Q: The target is an oxidoreductase from Gammaproteobacteria, possibly a single domain: MKLGIIGLGDIAQKAYLPYITQLAGVELVFSTRSSEVMKSLAQQYRISEVCSDYRELLKSGVDAVMIHAATSAHVQLAKFFLEKGVPTFVDKPLADNADDVDVLYELAISKGVPLYVALIAAIFPFTTSM

The starting binder is an antibody Fv: VH: EVQLVESGGGLIQPGGSLRLSCAASGFTFSEYDMSWVRQAPGKGLEWVSVIETGGSTYYADSVKGRFTISRDNSKNTLYLQMSSLRAEDTAVYYCARLDEIGLDYWGQGTMVTVSS VL: DIQMTQSPFTLSASVGDRVTITCRASQSIGYSLNWYQQKPGKAPKLLIYAADILLSGVPSRFSGSESGTDFTLTISSLQPEDFATYYCQQDKGNVFTFGQGTKVEIK

Here is the predicted structure of the unmutated complex.
């Protein structure tokens, strides 16, 4: 399973990266605008593939994405990946208002694409037993 | 509510120096990249500079070596130190917040006039 | 550097018209193109990101499209509040470039 990680801020570094980098059968692709943070974390966790741009994650062939970017970007990043048919995990809050939440869930339903909010356990449905 | 308020503009002679400030409120300043964009009177937008949350800085060629972008996260403030000012630097200078998708919030701008 | 060539510079149209603005990148930029609206005396506002995705709250009469290095902003039925100047902007990498702008004037 190839999993794209968008946003490598404090929450991602402390709460998610130490855990998800240890998951068997999961290959990570990092995406952040911060080139220095990206290089440091990719070296620390020995990540072989990095993207400076979230739009390039599609070329990397990710099976799903996790959005840990700033809350202001959650809705718009989720829309991009849902529109492109990519299962999407979003750190809570999903959005700042109910209308945007409704738009995202309606998009997910219309595309037949999973949208998950807030739980690292939601990632495990993508892990394939071999 | 996101607010960005620029200040420090004014009239300056060519070769002079000026420091612009942008006071930010309504969001966690330290989590966002920040940018300066300028617009000469009657002209289009020109990107000036960006500072990343990690401290890396990037500049347009037209200002490289003369302008320095910086930030103070404890004061929620973005700065632009301008030196060796030229007439072509005359513009409204906008402070803008940058997230992964683009420049999503802009200030009202501060006017810098470089004239003899 | 990536240059953005925007056309037309000025466009006059009536309320209800379909308006098309184009922007050409000097090299391939994929989806790394945004559209901004600026009304007189105001700061710019982001309308469209990733070439064709509308920001929340932007009216559905606005749309973006991409073909190679050519990018298009379309207003399907121009409204009085759409009188503004529109800018494309590439954001591939860490150095950004705006097009020169298109002023849309309502007849």
């Amino acid at each position: 399973m190839k999993l794209g990680i968008i946003g490598l801020g404090d929450i991602a570094q402390k709460a998610y990266l130490p855990y998800i980098t240890q998951l068997a059968g999961v290959e990570l692709v990092f995406s952040t605008r911060s080139s220095e943070v990206m290089k440091s974390l990719a070296q620390q966790y020995r990540i072989s593939e990095v993207c400076s741009d979230y739009r390039e994650l599609l070329k990397s062939g990710v099976d799903a994405v996790m959005i840990h970017a700033a809350t202001s970007a959650h809705v718009q990043l989720a829309k991009f990946f849902l529109e492109k048919g990519v299962p999407t995990f979003v750190d809570k809050p999903l959005a700042d208002n109910a209308d945007d939440v409704d738009v995202l869930y309606e998009l997910a339903i219309s595309k037949g694409v999973p949208l998950y909010v807030a739980l690292i356990a939601a990632i495990f449905p993508f892990t394939t037993s071999m | 509510e996101v607010q960005l308020v620029e200040s420090g503009g004014g009239l300056i002679q060519p070769g002079g120096s000026l420091r612009l400030s942008c006071a930010a409120s309504g969001f966690t300043f330290s989590e966002y990249d920040m940018s300066w964009v300028r617009q000469a009177p009657g002209k289009g937008l020109e990107w000036v500079s960006v500072i990343e949350t990690g401290g890396s800085t990037y500049y347009a060629d037209s200002v490289k070596g003369r302008f320095t972008i910086s930030r103070d996260n404890s004061k929620n403030t973005l700065y632009l130190q301008m030196s060796s000012l030229r007439a072509e630097d005359t513009a409204v200078y906008y402070c803008a917040r940058l997230d992964e998708i683009g420049l999503d919030y802009w200030g009202q701008g501060t006017m810098v006039t470089v004239s003899s | 550097d990536i240059q953005m060539t925007q056309s037309p510079f000025t466009l006059s149209a009536s309320v209800g018209d379909r308006v098309t603005i184009t922007c050409r990148a000097s090299q391939s930029i994929g989806y790394s193109l945004n559209w901004y609206q600026q009304k007189p005396g105001k700061a710019p506002k982001l309308l469209i990101y990733a070439a064709d995705i509308l920001l929340s709250g932007v009216p559905s009469r606005f749309s973006g499209s991409e073909s190679g290095t050519d990018f298009t902003l379309t207003i399907s039925s121009l409204q009085p509040e759409d009188f503004a100047t529109y800018y494309c902007q590439q954001d591939k990498g860490n150095v950004f470039t705006f097009g020169q702008g298109t002023k849309v004037e309502i007849k």

Where do they meet?

A: Numbering runs sequentially along each chain; binder residues carry VH or VL, and all others are the target's. The third VH loop lies against the helix bearing Ser72, Ala73, Gln76 and Leu77. VL covers Lys79 and Phe80 further along it and forms salt bridges with Arg33 and Arg55. All structures and binding outcomes here are computer predictions, not measurements.

Q: The first step combines VH Leu98Trp, VL Tyr31Ala and VL Leu33Phe. VL Tyr31 rests on Arg55 and makes a backbone hydrogen bond to it, while VH Leu98 grazes Arg33 and VL Leu33 grazes Arg55. Does this strengthen or weaken the complex?

A: Neither, by prediction, so the start remains the running best. VH Trp98 packs against Arg33, but VL Ala31 nearly loses Arg55. Gains and losses may cancel.

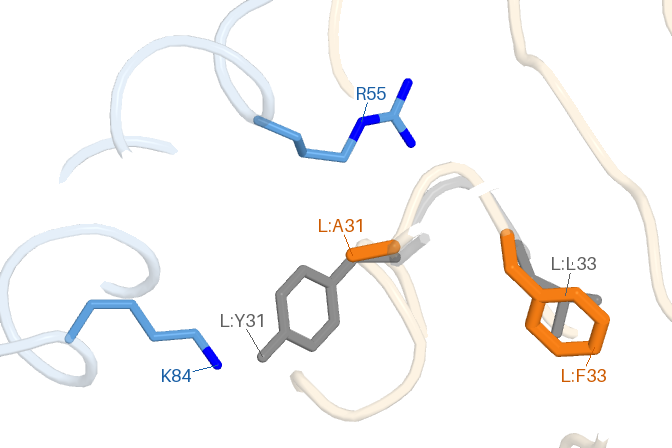
VL Tyr31Ala and VL Leu33Phe are shown near Arg55 and Lys84, with old side chains gray, new ones orange and target residues blue. In every panel, a dashed line is a polar contact in that particular model; some don't hold up in repeat predictions, and the text doesn't count them.

Q: VH Glu100 lies against Leu77. Does VH Glu100Val make the antibody bind better?

A: Yes, predicted binding goes up, making this the running best. Valine touches Tyr54 as well as Leu77. Its nonpolar branch probably suits these hydrophobic neighbours, though VH Arg97 loses its hydrogen bond to Ser72.

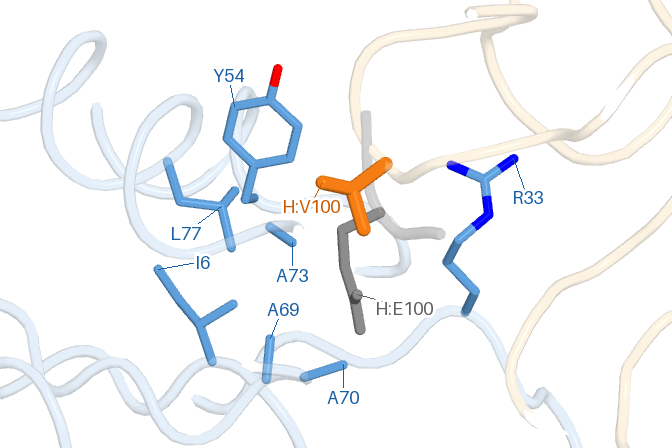
VH Glu100Val is shown with Tyr54, Ala73 and Leu77.

Q: VH Glu52 just reaches Arg33, and VL Ile53 sits on Lys79, Phe80 and Glu83. What would you expect from VH Glu52Tyr with VL Ile53Leu?

A: Probably weaker binding, so the pair is set aside. VH Tyr52 packs and hydrogen-bonds with Arg33, but VL Leu53 gives up Glu83, and VL Ala50 leaves Arg55. The lost packing may outweigh the gain.

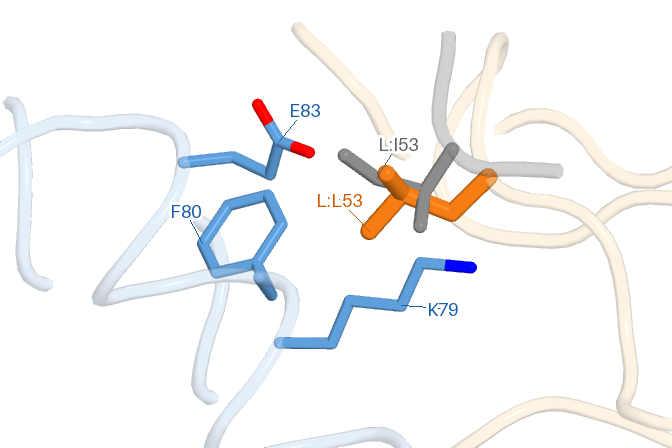
VL Ile53Leu is shown with Lys79, Phe80 and Glu83.

Q: Next come VH Val100Glu, VL Leu33Val and VL Ile53Thr. The old residues respectively touch Tyr54 and Leu77, graze Arg55, and cover Lys79, Phe80 and Glu83. How does this stack up against the running best?

A: Behind it in the prediction. VH Glu100 hydrogen-bonds to the backbone of Arg33, but VL Thr53 only skims Phe80 and Glu83. Threonine may be too small and polar for that patch, although the step doesn't isolate it.

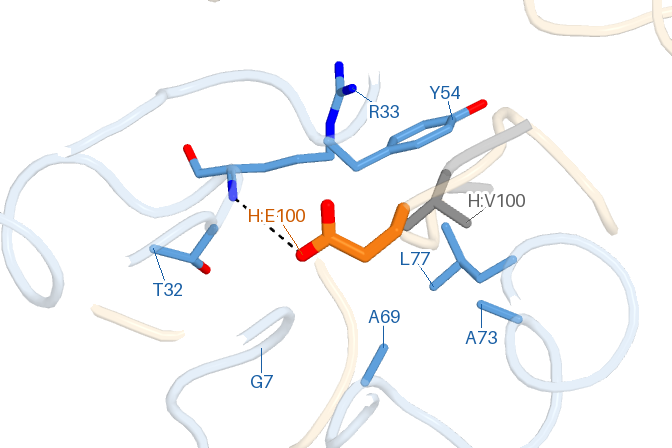
VH Val100Glu is shown with Arg33, Tyr54 and Leu77.

Q: VL Ile29 has only a glancing contact with Glu56. With VL Ile29Tyr, would the complex be more or less stable?

A: Far less stable, as modelled, with no reliable binding pose. This position usually points inward to support its loop, so a bulky ring might distort it.

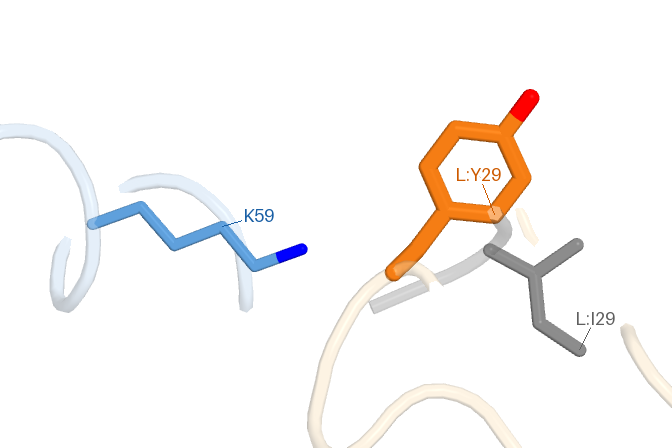
VL Ile29Tyr is shown with Lys59.

Q: VL Tyr31 now nestles among Arg55, Leu58, Phe80 and Lys84. Does VL Tyr31His strengthen or weaken the complex?

A: It is predicted to weaken it greatly. The antibody can't be placed with confidence, so there are no contacts to explain why.

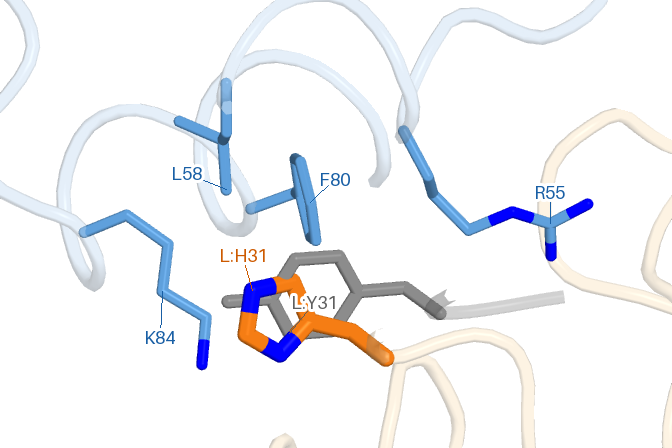
VL Tyr31His is shown with Arg55, Leu58, Phe80 and Lys84.

Q: VL Tyr31Leu replaces that same ring, while VH Val100Glu removes the valine on Tyr54 and Leu77. Does this pair bind better?

A: No, predicted binding stays about the same, and the running best stands. VL Leu31 retains Arg55 and Phe80. VH Glu100 makes a backbone hydrogen bond to Arg33, and VH Asp99 regains Ser72 and Ala73, perhaps offsetting the lost packing.

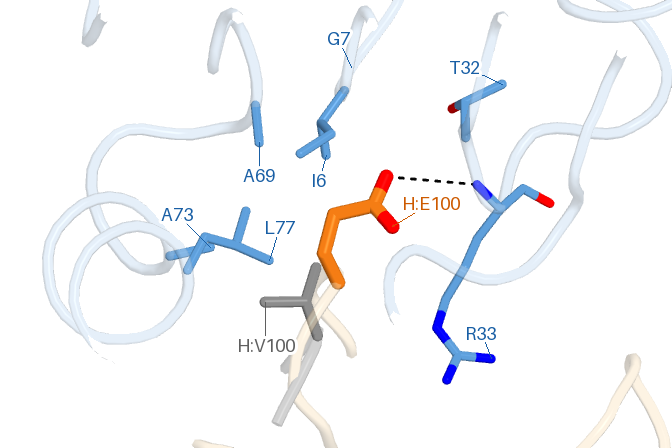
VH Val100Glu is shown with Arg33, Ala69 and Leu77.

Q: What would you expect from VH Glu52Tyr, VH Val100Glu and VL Ile53Leu together? The glutamate grazes Arg33, the valine meets Tyr54 and Leu77, and the isoleucine covers Lys79, Phe80 and Glu83.

A: Much stronger predicted binding, and all three enter the running best. VH Tyr52 lies on Arg33 and Ser34, and VL Leu53 on Lys79 and Phe80. VH Glu100 reaches Ile6 and Leu77, with a backbone hydrogen bond to Arg33, while VH Asp99 recovers Ser72.

Only VH Glu100 distinguishes this from the third step, so glutamate is favored in this setting, though valine was favored in the starting one. The replacements seem to depend on one another, possibly through how the loop seats.

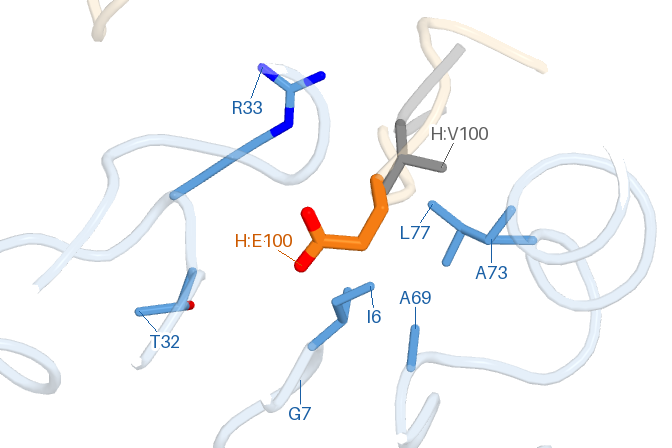
VH Val100Glu is shown with Ile6, Arg33 and Leu77.

Q: VH Asp99 holds Ser72 and Ala73, VH Glu100 meets Ile6, Arg33 and Leu77, and VL Asn94 skims Arg33. How does a variant with VH Asp99Glu, VH Glu100Val and VL Asn94Asp compare with the running best?

A: Far behind on computed binding. VL Asp94 gains a hydrogen bond to Ser34, but VH Glu99 loses the one to Ser72, and VH Ile101 comes off Tyr54, Ala73 and Leu77. The two VH replacements may unseat their loop.

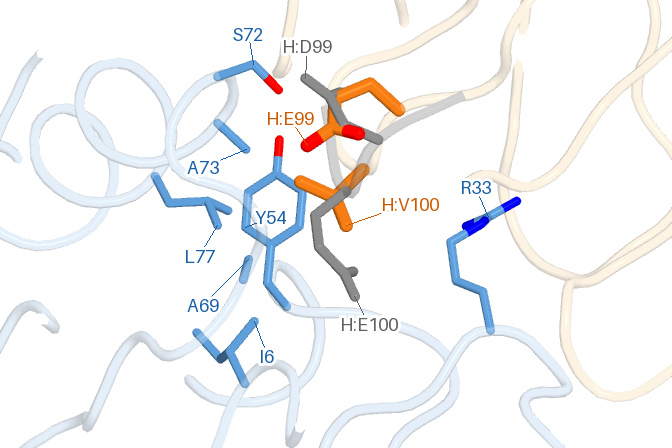
VH Glu100Val and VH Asp99Glu are shown with Tyr54, Ser72, Ala73 and Leu77.

Q: VL Tyr31 packs among Arg55, Leu58 and Phe80 and hydrogen-bonds to Lys84; VL Leu54 bonds to Lys79 through its backbone. Would VL Tyr31Asp with VL Leu54Gln make the complex more or less stable?

A: About equally stable in the model, so neither is kept. VL Gln54 preserves the backbone bond, which needs no particular side chain. VL Asp31 retains only Arg55, suggesting that the ring's wider contacts are dispensable.

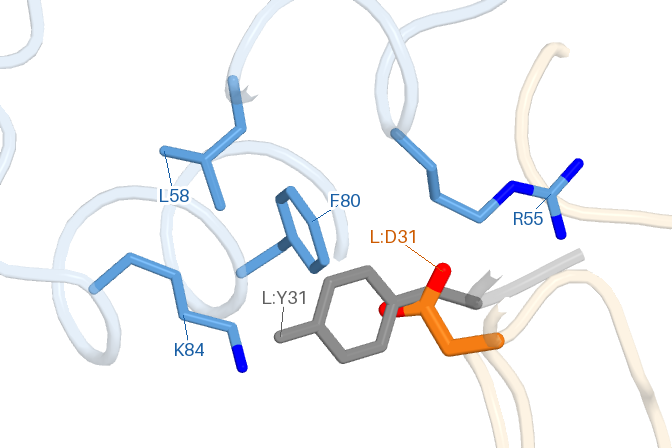
VL Tyr31Asp is shown with Arg55, Leu58, Phe80 and Lys84.

Q: VH Asp99 hydrogen-bonds to Ser72, and VL Leu53 rests on Lys79 and Phe80. Do VH Asp99Leu and VL Leu53Glu strengthen or weaken the complex?

A: They sharply weaken the predicted complex. VH Leu99 touches Ser72 and Ala73, but its side chain cannot hydrogen-bond. VL Glu53 forms a salt bridge with Lys79 yet brings its negative charge close to Glu83. Either replacement could be responsible.

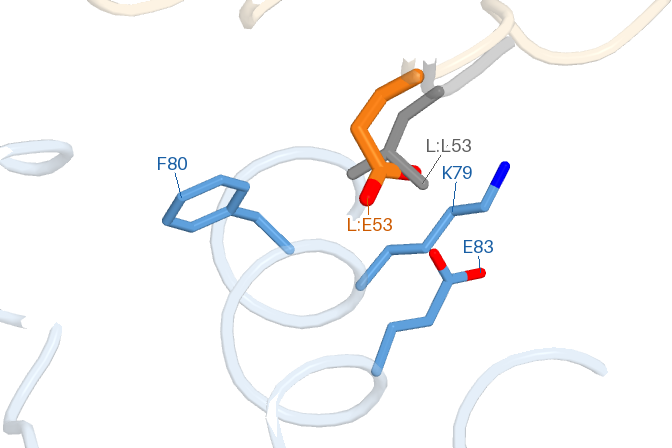
VL Leu53Glu is shown with Lys79, Phe80 and Glu83.

Q: VL Asp91 forms the salt bridges to Arg33 and Arg55. Does VL Asp91Tyr improve binding?

A: No, it is predicted to bind far worse, and no dependable pose emerges. A large neutral ring probably cannot stand in for a compact acid between arginines.

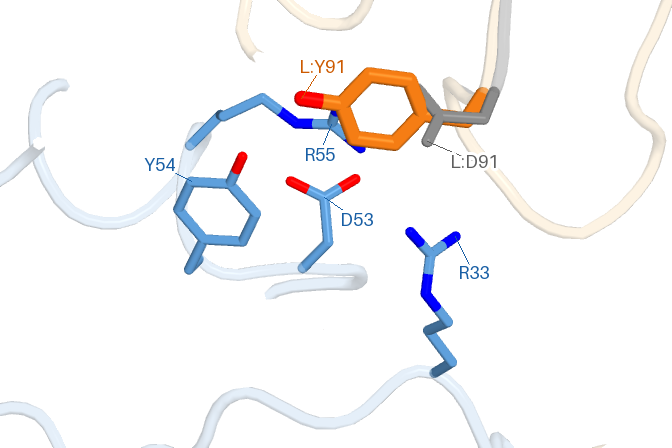
VL Asp91Tyr, laid onto the earlier design's pose, is shown with Arg33, Asp53, Tyr54 and Arg55.

Q: What would you expect from VH Tyr52Glu, VL Tyr31Trp and VL Tyr49Trp? These tyrosines respectively cover Arg33 and Ser34, sit among Arg55, Leu58, Phe80 and Lys84, and hydrogen-bond to the backbone of Gln76.

A: Much weaker binding is expected. The pose is too uncertain to read contacts from. Losing the ring on Arg33 or crowding the interface with tryptophans could each contribute.

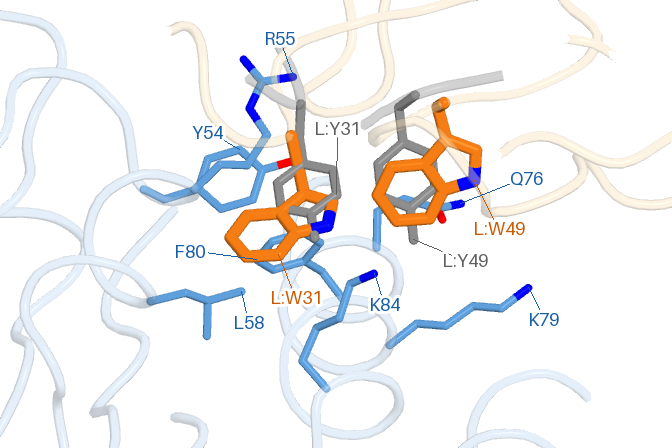
VL Tyr31Trp and VL Tyr49Trp are shown with Arg55, Gln76, Phe80 and Lys84.

Q: VL Ser32 lightly contacts Asp53 and Arg55, and VL Ser56 hydrogen-bonds to the target's Asp100. How does VL Ser32Tyr with VL Ser56Val stack up?

A: Behind the running best, by prediction. VL Tyr32 adds a hydrogen bond to Glu56, and VL Val56 packs against Val75, Asp100 and Val103. However, VH Tyr52 loses Ser34, and VH Glu100 loses Ile6 and its bond to Arg33. The added VL bulk may shift VH out of place.

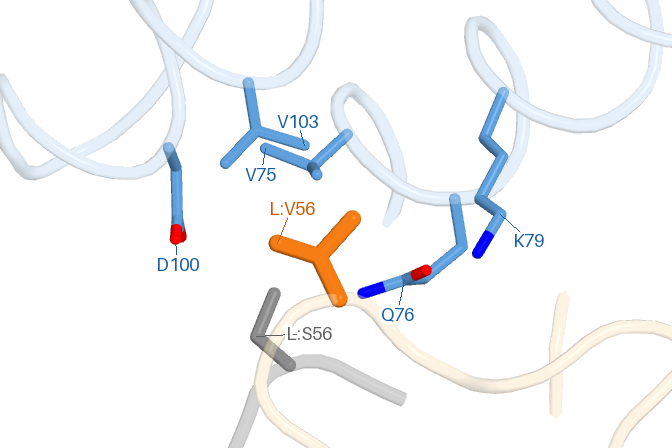
VL Ser56Val is shown with the target's Val75, Gln76, Asp100 and Val103.

Q: VH Leu98 now leans on Arg33, and VL Tyr31 still meets Arg55, Leu58, Phe80 and Lys84. With VH Leu98Met and VL Tyr31Leu, would the complex be more or less stable?

A: More stable, as computed, and both join the running best. VL Leu31 keeps Arg55 and Phe80, while VH Met98 hardly reaches Arg33. The contacts shrink, so they don't explain the gain, and neither replacement can take sole credit.

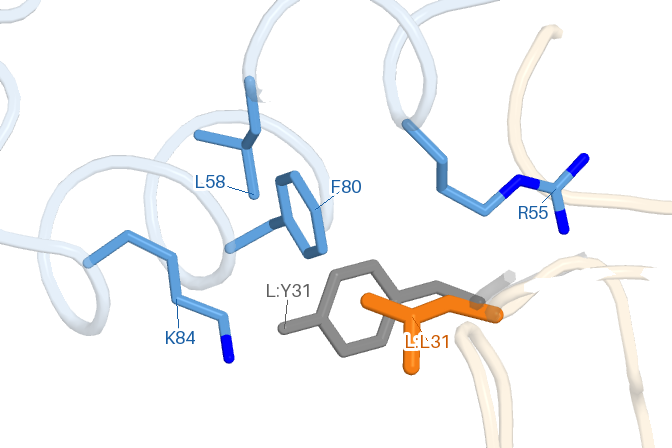
VL Tyr31Leu is shown with Arg55, Leu58, Phe80 and Lys84.

Q: VH Asp104 hydrogen-bonds to Ser72. Does VH Asp104Glu strengthen or weaken the complex?

A: It greatly weakens the modelled complex. VH Glu104 only brushes Ser72, VH Asp99 loses its own bond there, and VH Tyr58 loses its bond to Ser35. With charge unchanged, the extra length probably disrupts a closely fitted network.

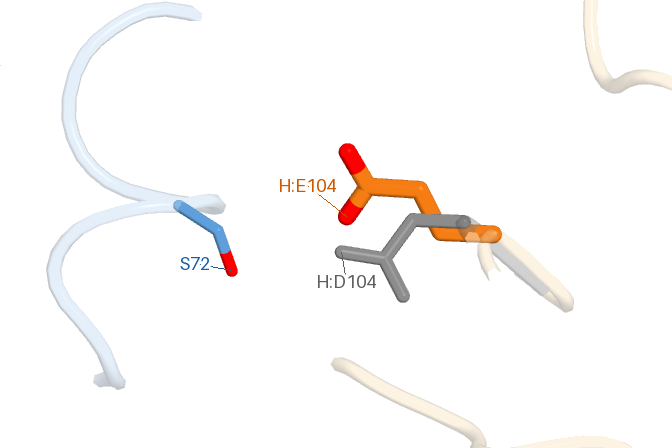
VH Asp104Glu is shown with Ser72.

Q: Which design is best overall?

A: The one carrying VH Glu52Tyr, VH Leu98Met, VL Tyr31Leu and VL Ile53Leu. It has a confidently modelled interface and is predicted to bind far better than the start: VH: EVQLVESGGGLIQPGGSLRLSCAASGFTFSEYDMSWVRQAPGKGLEWVSVIYTGGSTYYADSVKGRFTISRDNSKNTLYLQMSSLRAEDTAVYYCARMDEIGLDYWGQGTMVTVSS VL: DIQMTQSPFTLSASVGDRVTITCRASQSIGLSLNWYQQKPGKAPKLLIYAADLLLSGVPSRFSGSESGTDFTLTISSLQPEDFATYYCQQDKGNVFTFGQGTKVEIK

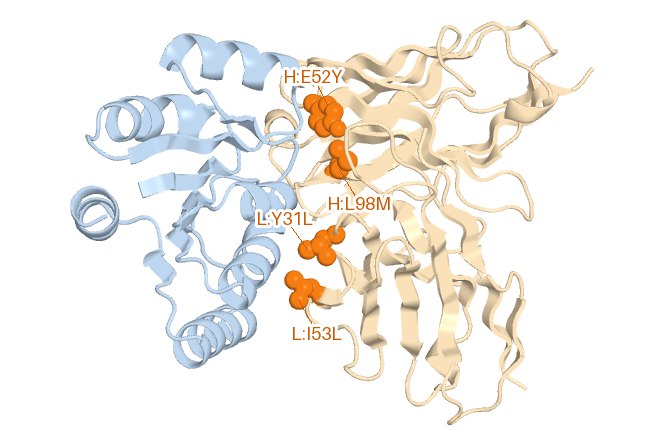
The whole final complex shows the target in pale blue, the binder in pale orange and side chains differing from the start as orange spheres.

Q: What does this target want from a binder?

A: The predictions favor short acids at the polar anchors: VL Asp91 between Arg33 and Arg55, and VH Asp104 at Ser72, probably along with VH Asp99. They also favor nonpolar packing, with VL Leu31 and VL Leu53 on Phe80 and VH Ile101 along the helix. VH Tyr52 over Arg33 and VL Leu53 help as a pair when VH Glu100 accompanies them. VL Tyr49 holds Gln76, though no step tests it alone.

They argue against lengthening or neutralizing the anchoring acids, against tyrosine at VL position 29 or histidine at VL position 31, and, less certainly, against polar residues at VL position 53. Extra contacts alone don't ensure better predicted binding, so each replacement is best judged together with the rest of the interface.